The target was a DUF4054 domain-containing protein from Oscillospiraceae.

Target sequence: MSLKNVTDRFLMLSGLGESDLKRWTPLCRDSLEYIESRLKNKDNSNENVCRISSAAAALAYYSYCLTTGTSGNPKRFKAGDIEIEQDYTQLTESAKALWLCEKEKISDLLKEEGFYFGRIIT

Starting nanobody, numbered sequentially along the chain: EVQLVESGGGLVQAGGSLRLFCAASGFTVSSHNMAWLRQAPGKRREWVALILRDGSTYYADSVKDRFTISRDNAKNTVSLQMNSLKPEDTAIYFCARFGGPRNFLWGQGTQVTVSS

Modelled complex:
């Protein structure tokens, strides 16, 4: 059930549809397993499972943005009378921000360790 | 046509407050993840605050407890209340919609200048 919570939230974050899940469920699973391997306690309350699932979805979303961002070129966007050149760096910075906030929200559930969360899962 | 238009920027003294507004047209703000970002002179554009489709909010450490992101679904706007402003908050502030690469959209920005 935890994986479904992660994939549902991943679709919400990414704006992708159910037809995309076959491609991206492995990324969601890997993200969940990464966080689960670092938990202090294997048994968690429903509230903690929700927080863990939310963090796993944010990690999957960040990994998704890195994967798709590195394969694409910057795009130009027009907003009102001003053209603003977009690039994938801004999207991935927003996704990273979300992941780091979610990681902090579950920090009480994680094993004591600072340096491992600098690694990006793909 | 889909667009975002920011307003409410201006000159304010340190310690003051401003409220920024972002009007969306062509889509419903409550159906998307929305953000405020800023770019100070000579610096990279950085995120400031996020509000997700489910209403969850997130803040950069530098603005936490001073800034509040919210949305008004009836007016189809997102706002950023900025309190206890510092000179370091001087930047162009941008409203954005984000999701995947095709779902990313920026406004034109509004200038905020905080004088000491």
């Amino acid at each position: 059930m935890s994986l479904k919570n992660v994939t549902d939230r991943f679709l919400m974050l990414s704006g992708l549809g159910e037809s995309d899940l076959k491609r991206w469920t492995p990324l969601c699973r890997d993200s969940l397993e990464y966080i689960e391997s670092r938990l202090k306690n294997k048994d968690n309350s429903n509230e903690n499972v929700c927080r863990i699932s939310s963090a796993a979805a944010a990690l999957a979303y960040y990994s998704y943005c890195l994967t798709t961002g590195t394969s694409g070129n910057p795009k130009r966007f027009k907003a009102g009378d001003i053209e603003i050149e977009q690039d994938y760096t801004q999207l991935t910075e927003s996704a990273k921000a979300l992941w780091l906030c979610e990681k902090e929200k579950i920090s009480d559930l994680l094993k004591e360790e600072g340096f491992y969360f600098g690694r990006i899962i793909t | 046509e889909v667009q975002l238009v920011e307003s409410g920027g201006g000159l304010v003294q340190a310690g003051g407050s401003l409220r920024l507004f972002c009007a969306a047209s062509g889509f419903t703000v409550s159906s998307h993840n929305m953000a405020w970002l800023r770019q100070a002179p000579g610096k990279r554009r950085e995120w400031v605050a996020l509000i997700l489709r489910d209403g969850s909010t997130y803040y950069a450490d530098s603005v936490k407890d001073r800034f509040t992101i919210s949305r008004d679904n009836a007016k189809n706007t997102v706002s950023l209340q900025m309190n206890s402003l510092k000179p370091e908050d001087t930047a162009i502030y941008f409203c954005a919609r984000f999701g995947g690469p095709r779902n990313f959209l920026w406004g034109q920005g509004t200038q905020v200048t905080v004088s000491s």

All structures and binding outcomes here were predicted by computer, and none was measured.

Trial 1 made R53P and Y58A in CDR2 of the starting nanobody, the first template. Predicted affinity was lower. Binder R53 had rested against target M12, while binder Y58 had covered target L98, C101 and E102 and hydrogen-bonded to E102. The variant could not be placed reliably, and the loss could not be assigned to either mutation.

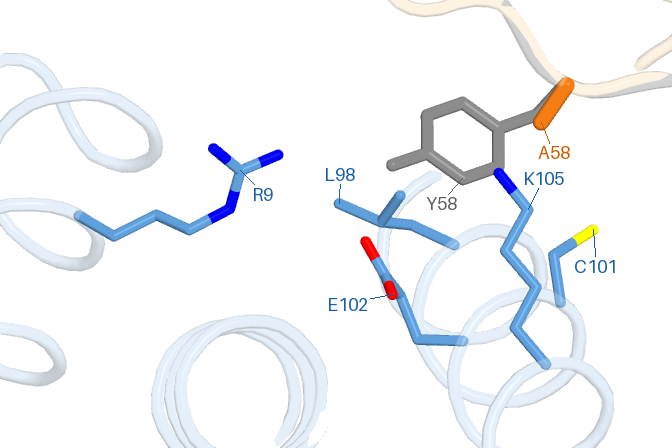
Y58A overlaid on the template's pose near target L98, C101 and E102, with the old side chain gray, the new one orange and target residues blue. Here and below, any dashes link polar atoms that lie close in one sampled model; some don't hold up in repeat predictions, and the text doesn't count them.

Trial 2 tried Y58V alone, and computed binding went down. No dependable pose emerged. Valine is hydrophobic but short and has no hydroxyl, so it probably could not span the stretch of target helix that tyrosine had covered.

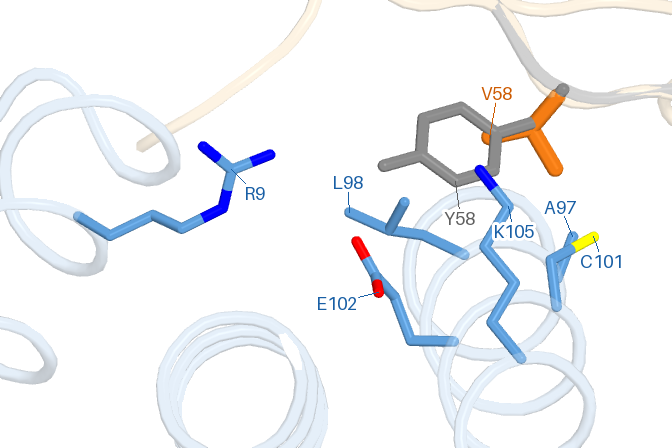
Y58V overlaid on the template's pose beside target L98, C101 and E102.

In trial 3, Y58A by itself gave what was expected to be a weaker binder. Its placement was also uncertain. Removing the ring that lay across target L98, C101 and E102 was thus enough to do harm without R53P.

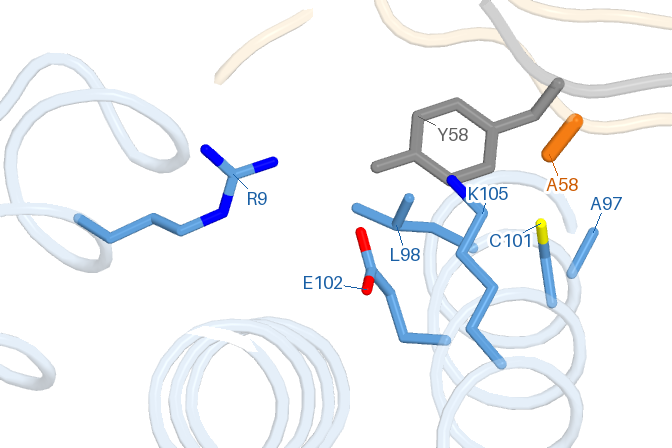
Y58A with target A97, L98, C101 and E102.

Trial 4 paired G99F and L105Y in CDR3, and predicted affinity was lower. The backbone of binder G99 had hydrogen-bonded to target Y61, whereas binder L105 had no lasting contact. A phenyl ring may have crowded the loop, but the pose was unresolved and neither mutation was tested alone.

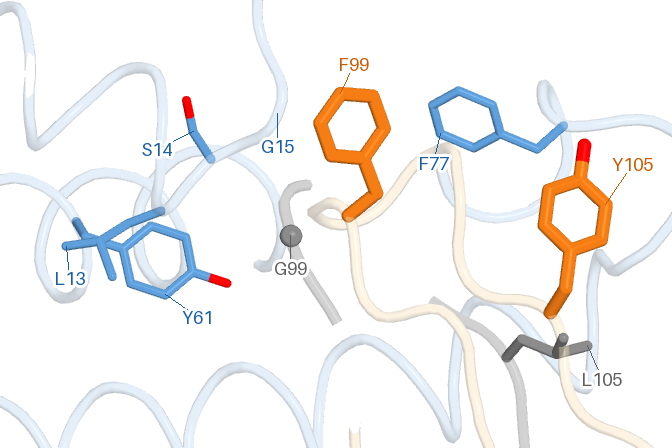
G99F and L105Y with target L13, S14 and Y61.

With G100W in trial 5, computed binding went down. Binder G100 in CDR3 had formed a backbone-to-backbone hydrogen bond with target S14. The variant had no reliable pose, and such a close approach plausibly left too little room for an indole.

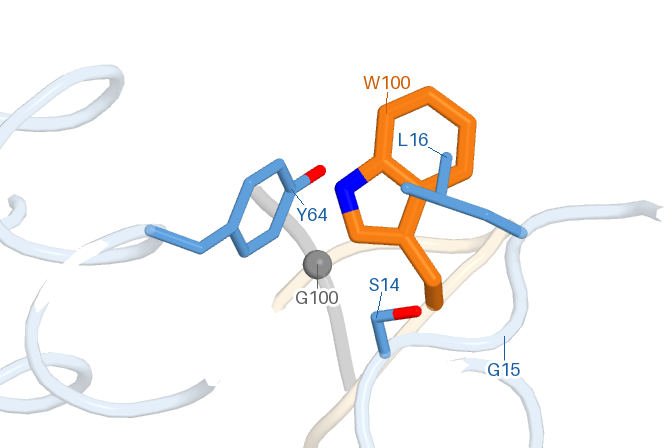
G100W overlaid on the template's pose near target S14, G15, L16 and Y64.

Trial 6 introduced F98W in CDR3, and predicted affinity was higher. The phenylalanine had leaned on target Y61. In a shifted pose, the tryptophan lay against target Q90 and L91 and hydrogen-bonded to S94. Its larger ring and NH donor probably suited this partly polar surface. Framework W47 gained a backbone hydrogen bond to target Q90 and contact with E93. Binder N33 and G99 lost their bonds to target L13 and Y61, respectively, and binder R45 left target Q90. This variant became the template.

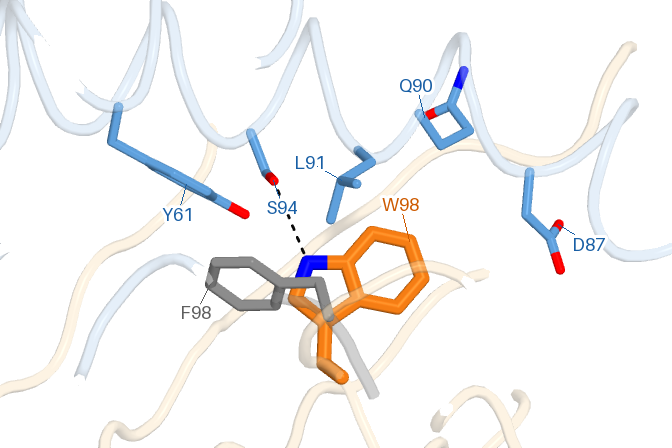
F98W with target Y61, Q90, L91 and S94.

Trial 7 combined L52Q and G100D, and the result was expected to be a much weaker binder. Binder L52 in CDR2 had sat against target M12 and L13, and binder G100 had still bonded to target S14. A polar amide on a greasy patch or a charge close to the target backbone could each have been costly, but no trustworthy pose was available to judge by.

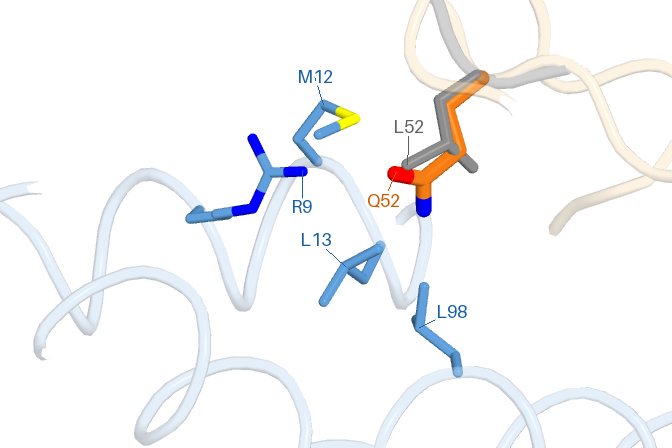
L52Q overlaid on the template's pose near target R9, M12 and L13.

Trial 8 tested P101E in CDR3, and computed binding went down sharply. The proline had nestled against target Y88, and the variant found no settled position. Glutamate probably traded a nonpolar contact and a stiff loop for a poorly accommodated charge.

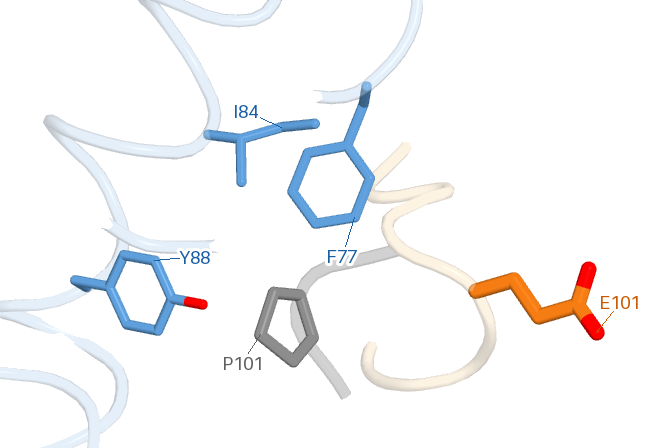
P101E overlaid on the template's pose near target F77, I84 and Y88.

After D54L in trial 9, predicted affinity was far lower. Binder D54 in CDR2 had made a salt bridge with target R9, which leucine cannot form. The pose was uncertain, but leucine apparently supplied nothing to compensate in this template.

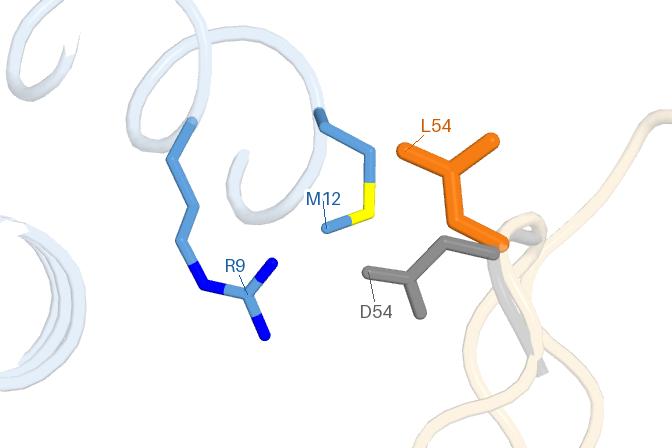
D54L overlaid on the template's pose beside target R9 and M12.

Trial 10 made D54N and R102G, and computed binding went down steeply, without a credible pose. Asparagine kept the shape of aspartate but lacked the charge that had paired with target R9. Binder R102 had no persistent target contact, though a glycine there might also have loosened CDR3.

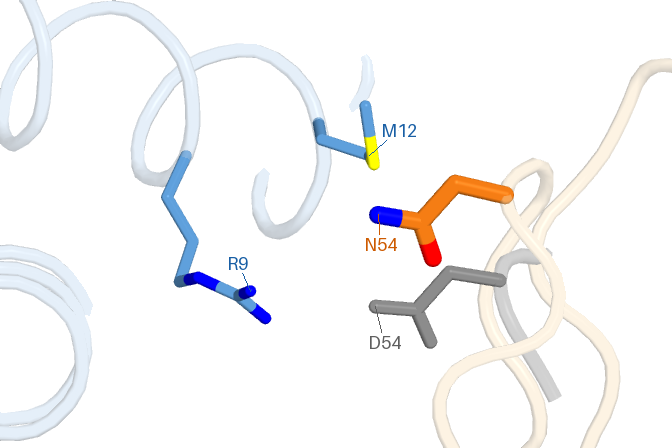
D54N with target R9 and M12.

Trial 11 joined D54Y with G100A, and the variant was expected to be a stronger binder. Binder Y54 gave up the salt bridge and lay against target M12, while binder A100 kept the backbone bond to target S14. The pose shifted again. Binder N33 regained its bond to target L13, binder R45 exchanged a salt bridge with target D87 for contact with Q90, and binder W47 moved from target Q90 and E93 to L98. The salt bridge at binder position 54 was therefore dispensable in this setting. Aromatic contact or a steadier CDR3 may have helped, and both mutations entered the template.

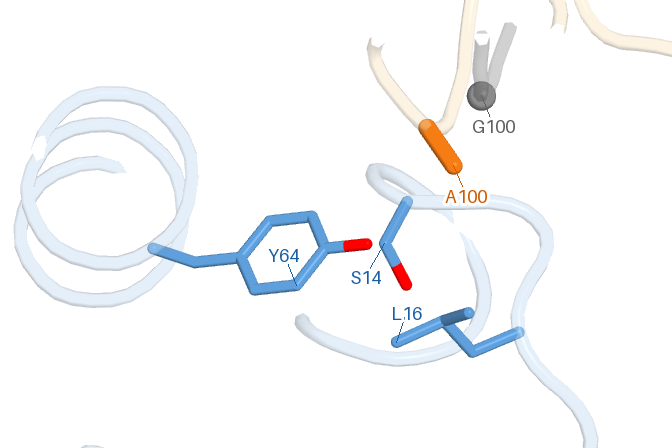
G100A with target S14, L16 and Y64.

Trial 12 applied Y54D and S56Y in CDR2, and predicted affinity was higher. The restored aspartate still touched target M12. Binder S56 had made no stable contact, but tyrosine reached target R9, plausibly because an aromatic face sits well against arginine. Binder R53 also gained contact with target M12, and binder Y58 a hydrogen bond to target R9. The pair was carried forward, with the credit undivided.

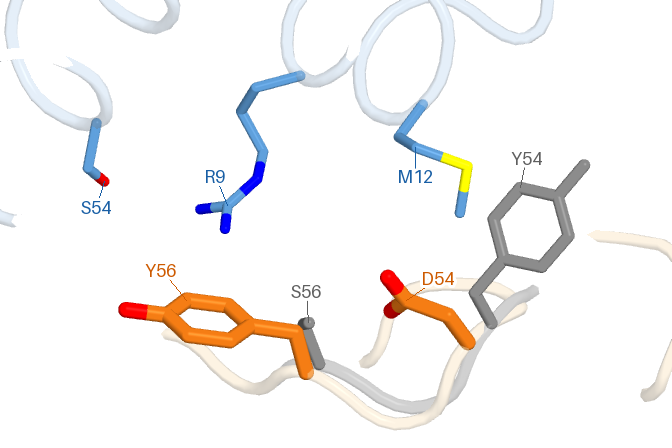
Y54D and S56Y with target R9, M12 and S54.

In trial 13, Y56S and W98F were made together, and computed binding went down by a large margin. Serine only grazed target R9. Binder W98 had by then been hydrogen-bonding to target Y61 and the L13 backbone while contacting Y61, L91, S94 and L98. Phenylalanine kept just the nonbonded contacts with Y61 and S94. A renewed salt bridge from binder D54 to target R9 did not make up for these losses.

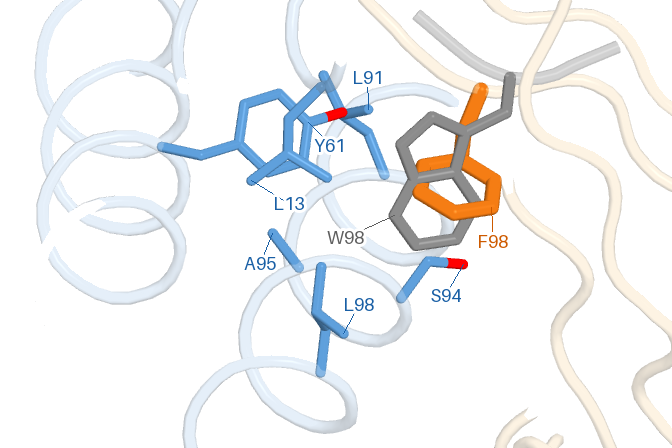
W98F with target L13, Y61, L91, S94 and L98.

Trial 14 brought in Y58S and Y59R, and predicted affinity was much lower. Binder Y58 had bonded to target R9 and covered L13, L98 and E102, whereas serine merely brushed the helix around target L98. Binder position 59 hardly reached target C101 with either side chain. The missing ring was the likelier cause, given the earlier trials at 58, and a new bond from binder Y56 to target E102 did not offset it.

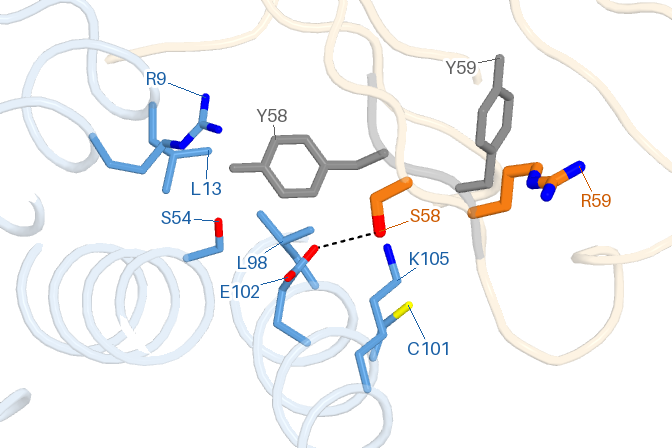
Y58S and Y59R with target R9, L13, L98, C101 and E102.

Trial 15 made N33G in CDR1, and computed binding went up. The asparagine had hydrogen-bonded to the backbone of target M12 and L13, while glycine made no regular contact. Binder R53 gained a bond to the backbone of target L11. Removing the side chain may have let the neighboring loops settle more closely, though the contacts explained the gain only in part. N33G joined the template.

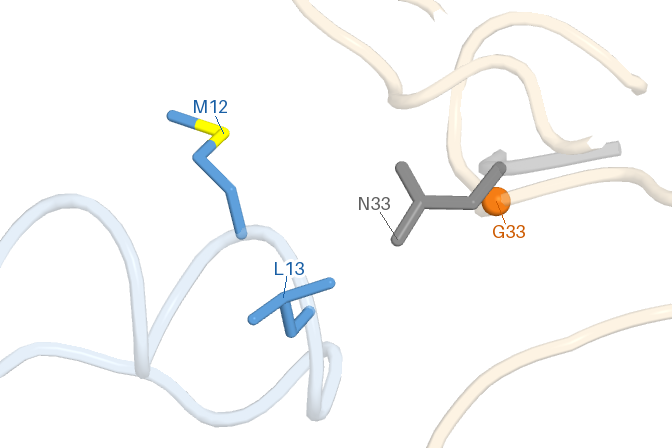
N33G with target M12 and L13.

With Y56F in trial 16, predicted affinity was essentially unchanged. Phenylalanine lay against target R9 as tyrosine had, suggesting that the ring mattered more than the hydroxyl. The template kept Y56.

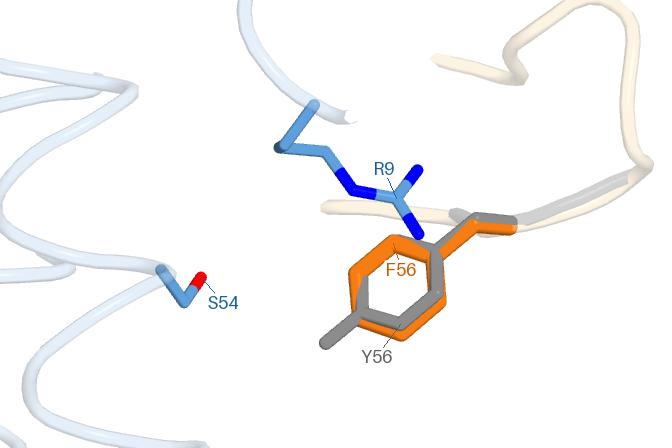
Y56F with target R9 and S54.

Trial 17 combined L52Y and Y58L, giving what was expected to be a far weaker binder. Binder L52 had fitted against target R9, M12 and L13, and binder Y58 against target L13, L98 and E102. The variant could not be positioned with confidence. Tyrosine may have been too bulky at 52, or leucine a poor substitute for the flat ring at 58.

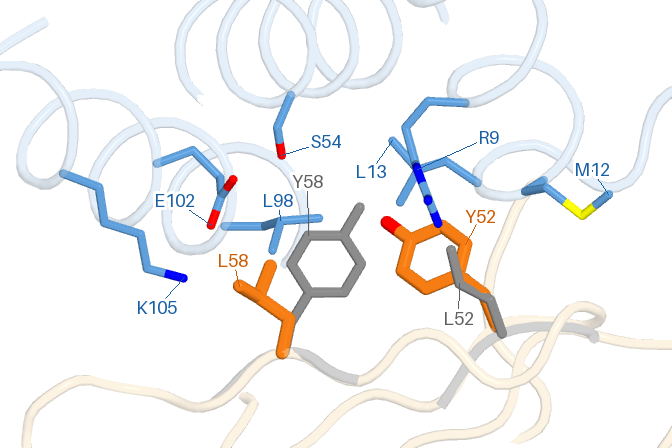
Y58L and L52Y overlaid on the template's pose near target R9, M12, L13, L98 and E102.

Trial 18 tested Y58A on the current template, and predicted affinity was lower. Alanine lost target L13 and scarcely reached L98 and E102, and binder R53 lost its bond to target L11. This time the complex kept a defined pose, with binder L50, Y56 and W98 picking up target L98, E102 and A95, respectively. These contacts apparently did not replace the ring.

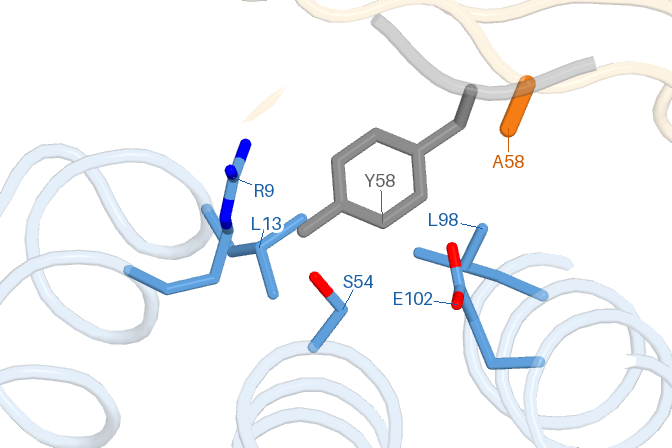
Y58A with target R9, L13, L98 and E102.

Trial 19 made L50I in CDR2 and G99A in CDR3, and computed binding went down markedly. Binder L50 had lightly touched target L13 and L98, and isoleucine kept only the latter. Binder A99 preserved the backbone bond to target Y61, while binder W47 and A100 gained contacts with target S94 and Y64, respectively. The contacts did not explain the drop, and the template was retained.

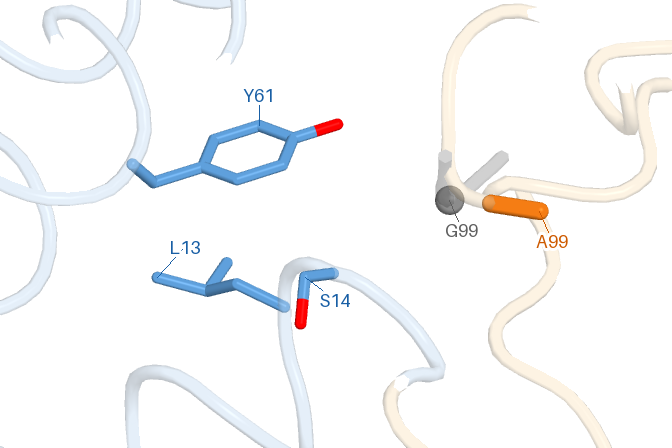
G99A with target L13, S14 and Y61.

The best design overall came from trial 15. It carried N33G, S56Y, F98W and G100A, and its predicted affinity was far higher than that of the starting nanobody, with a confidently modelled interface.

Final sequence: EVQLVESGGGLVQAGGSLRLFCAASGFTVSSHGMAWLRQAPGKRREWVALILRDGYTYYADSVKDRFTISRDNAKNTVSLQMNSLKPEDTAIYFCARWGAPRNFLWGQGTQVTVSS

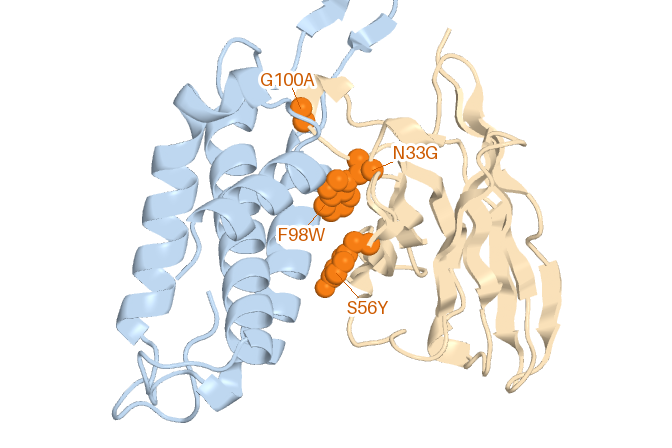
The final complex, with the target pale blue, the binder pale orange and the side chains that differ from the start as orange spheres.

Against this target, the predictions favored aromatic side chains at three binder positions. Tryptophan at 98 offered both breadth and hydrogen bonding among target L13, Y61, L91 and S94. Tyrosine at 58 spanned target L13, L98 and E102, and tyrosine or phenylalanine at 56 lay against target R9. Around them, binder L52 covered target M12 and L13, binder R53 bonded to the target backbone at L11 and L16, and binder D54 paired with target R9, although tyrosine at 54 was accepted alongside G100A. Binder P101 supplied a compact nonpolar contact with target Y64, Y88 and L91. Binder L37, R45, F104 and W106 gathered around target Q90, and binder W47 covered target S94, A97 and L98, but none of these was varied.

The predictions also favored small binder residues near the target's M12 to S14 stretch and Y61: glycine at 33 and 99, and glycine or alanine at 100. They disfavored smaller side chains at 58, tryptophan at 100, glutamate at 101 and leucine at 54. Replacements at 50, 52, 53 and 99 lowered computed binding only as parts of pairs, so the case against each was less certain.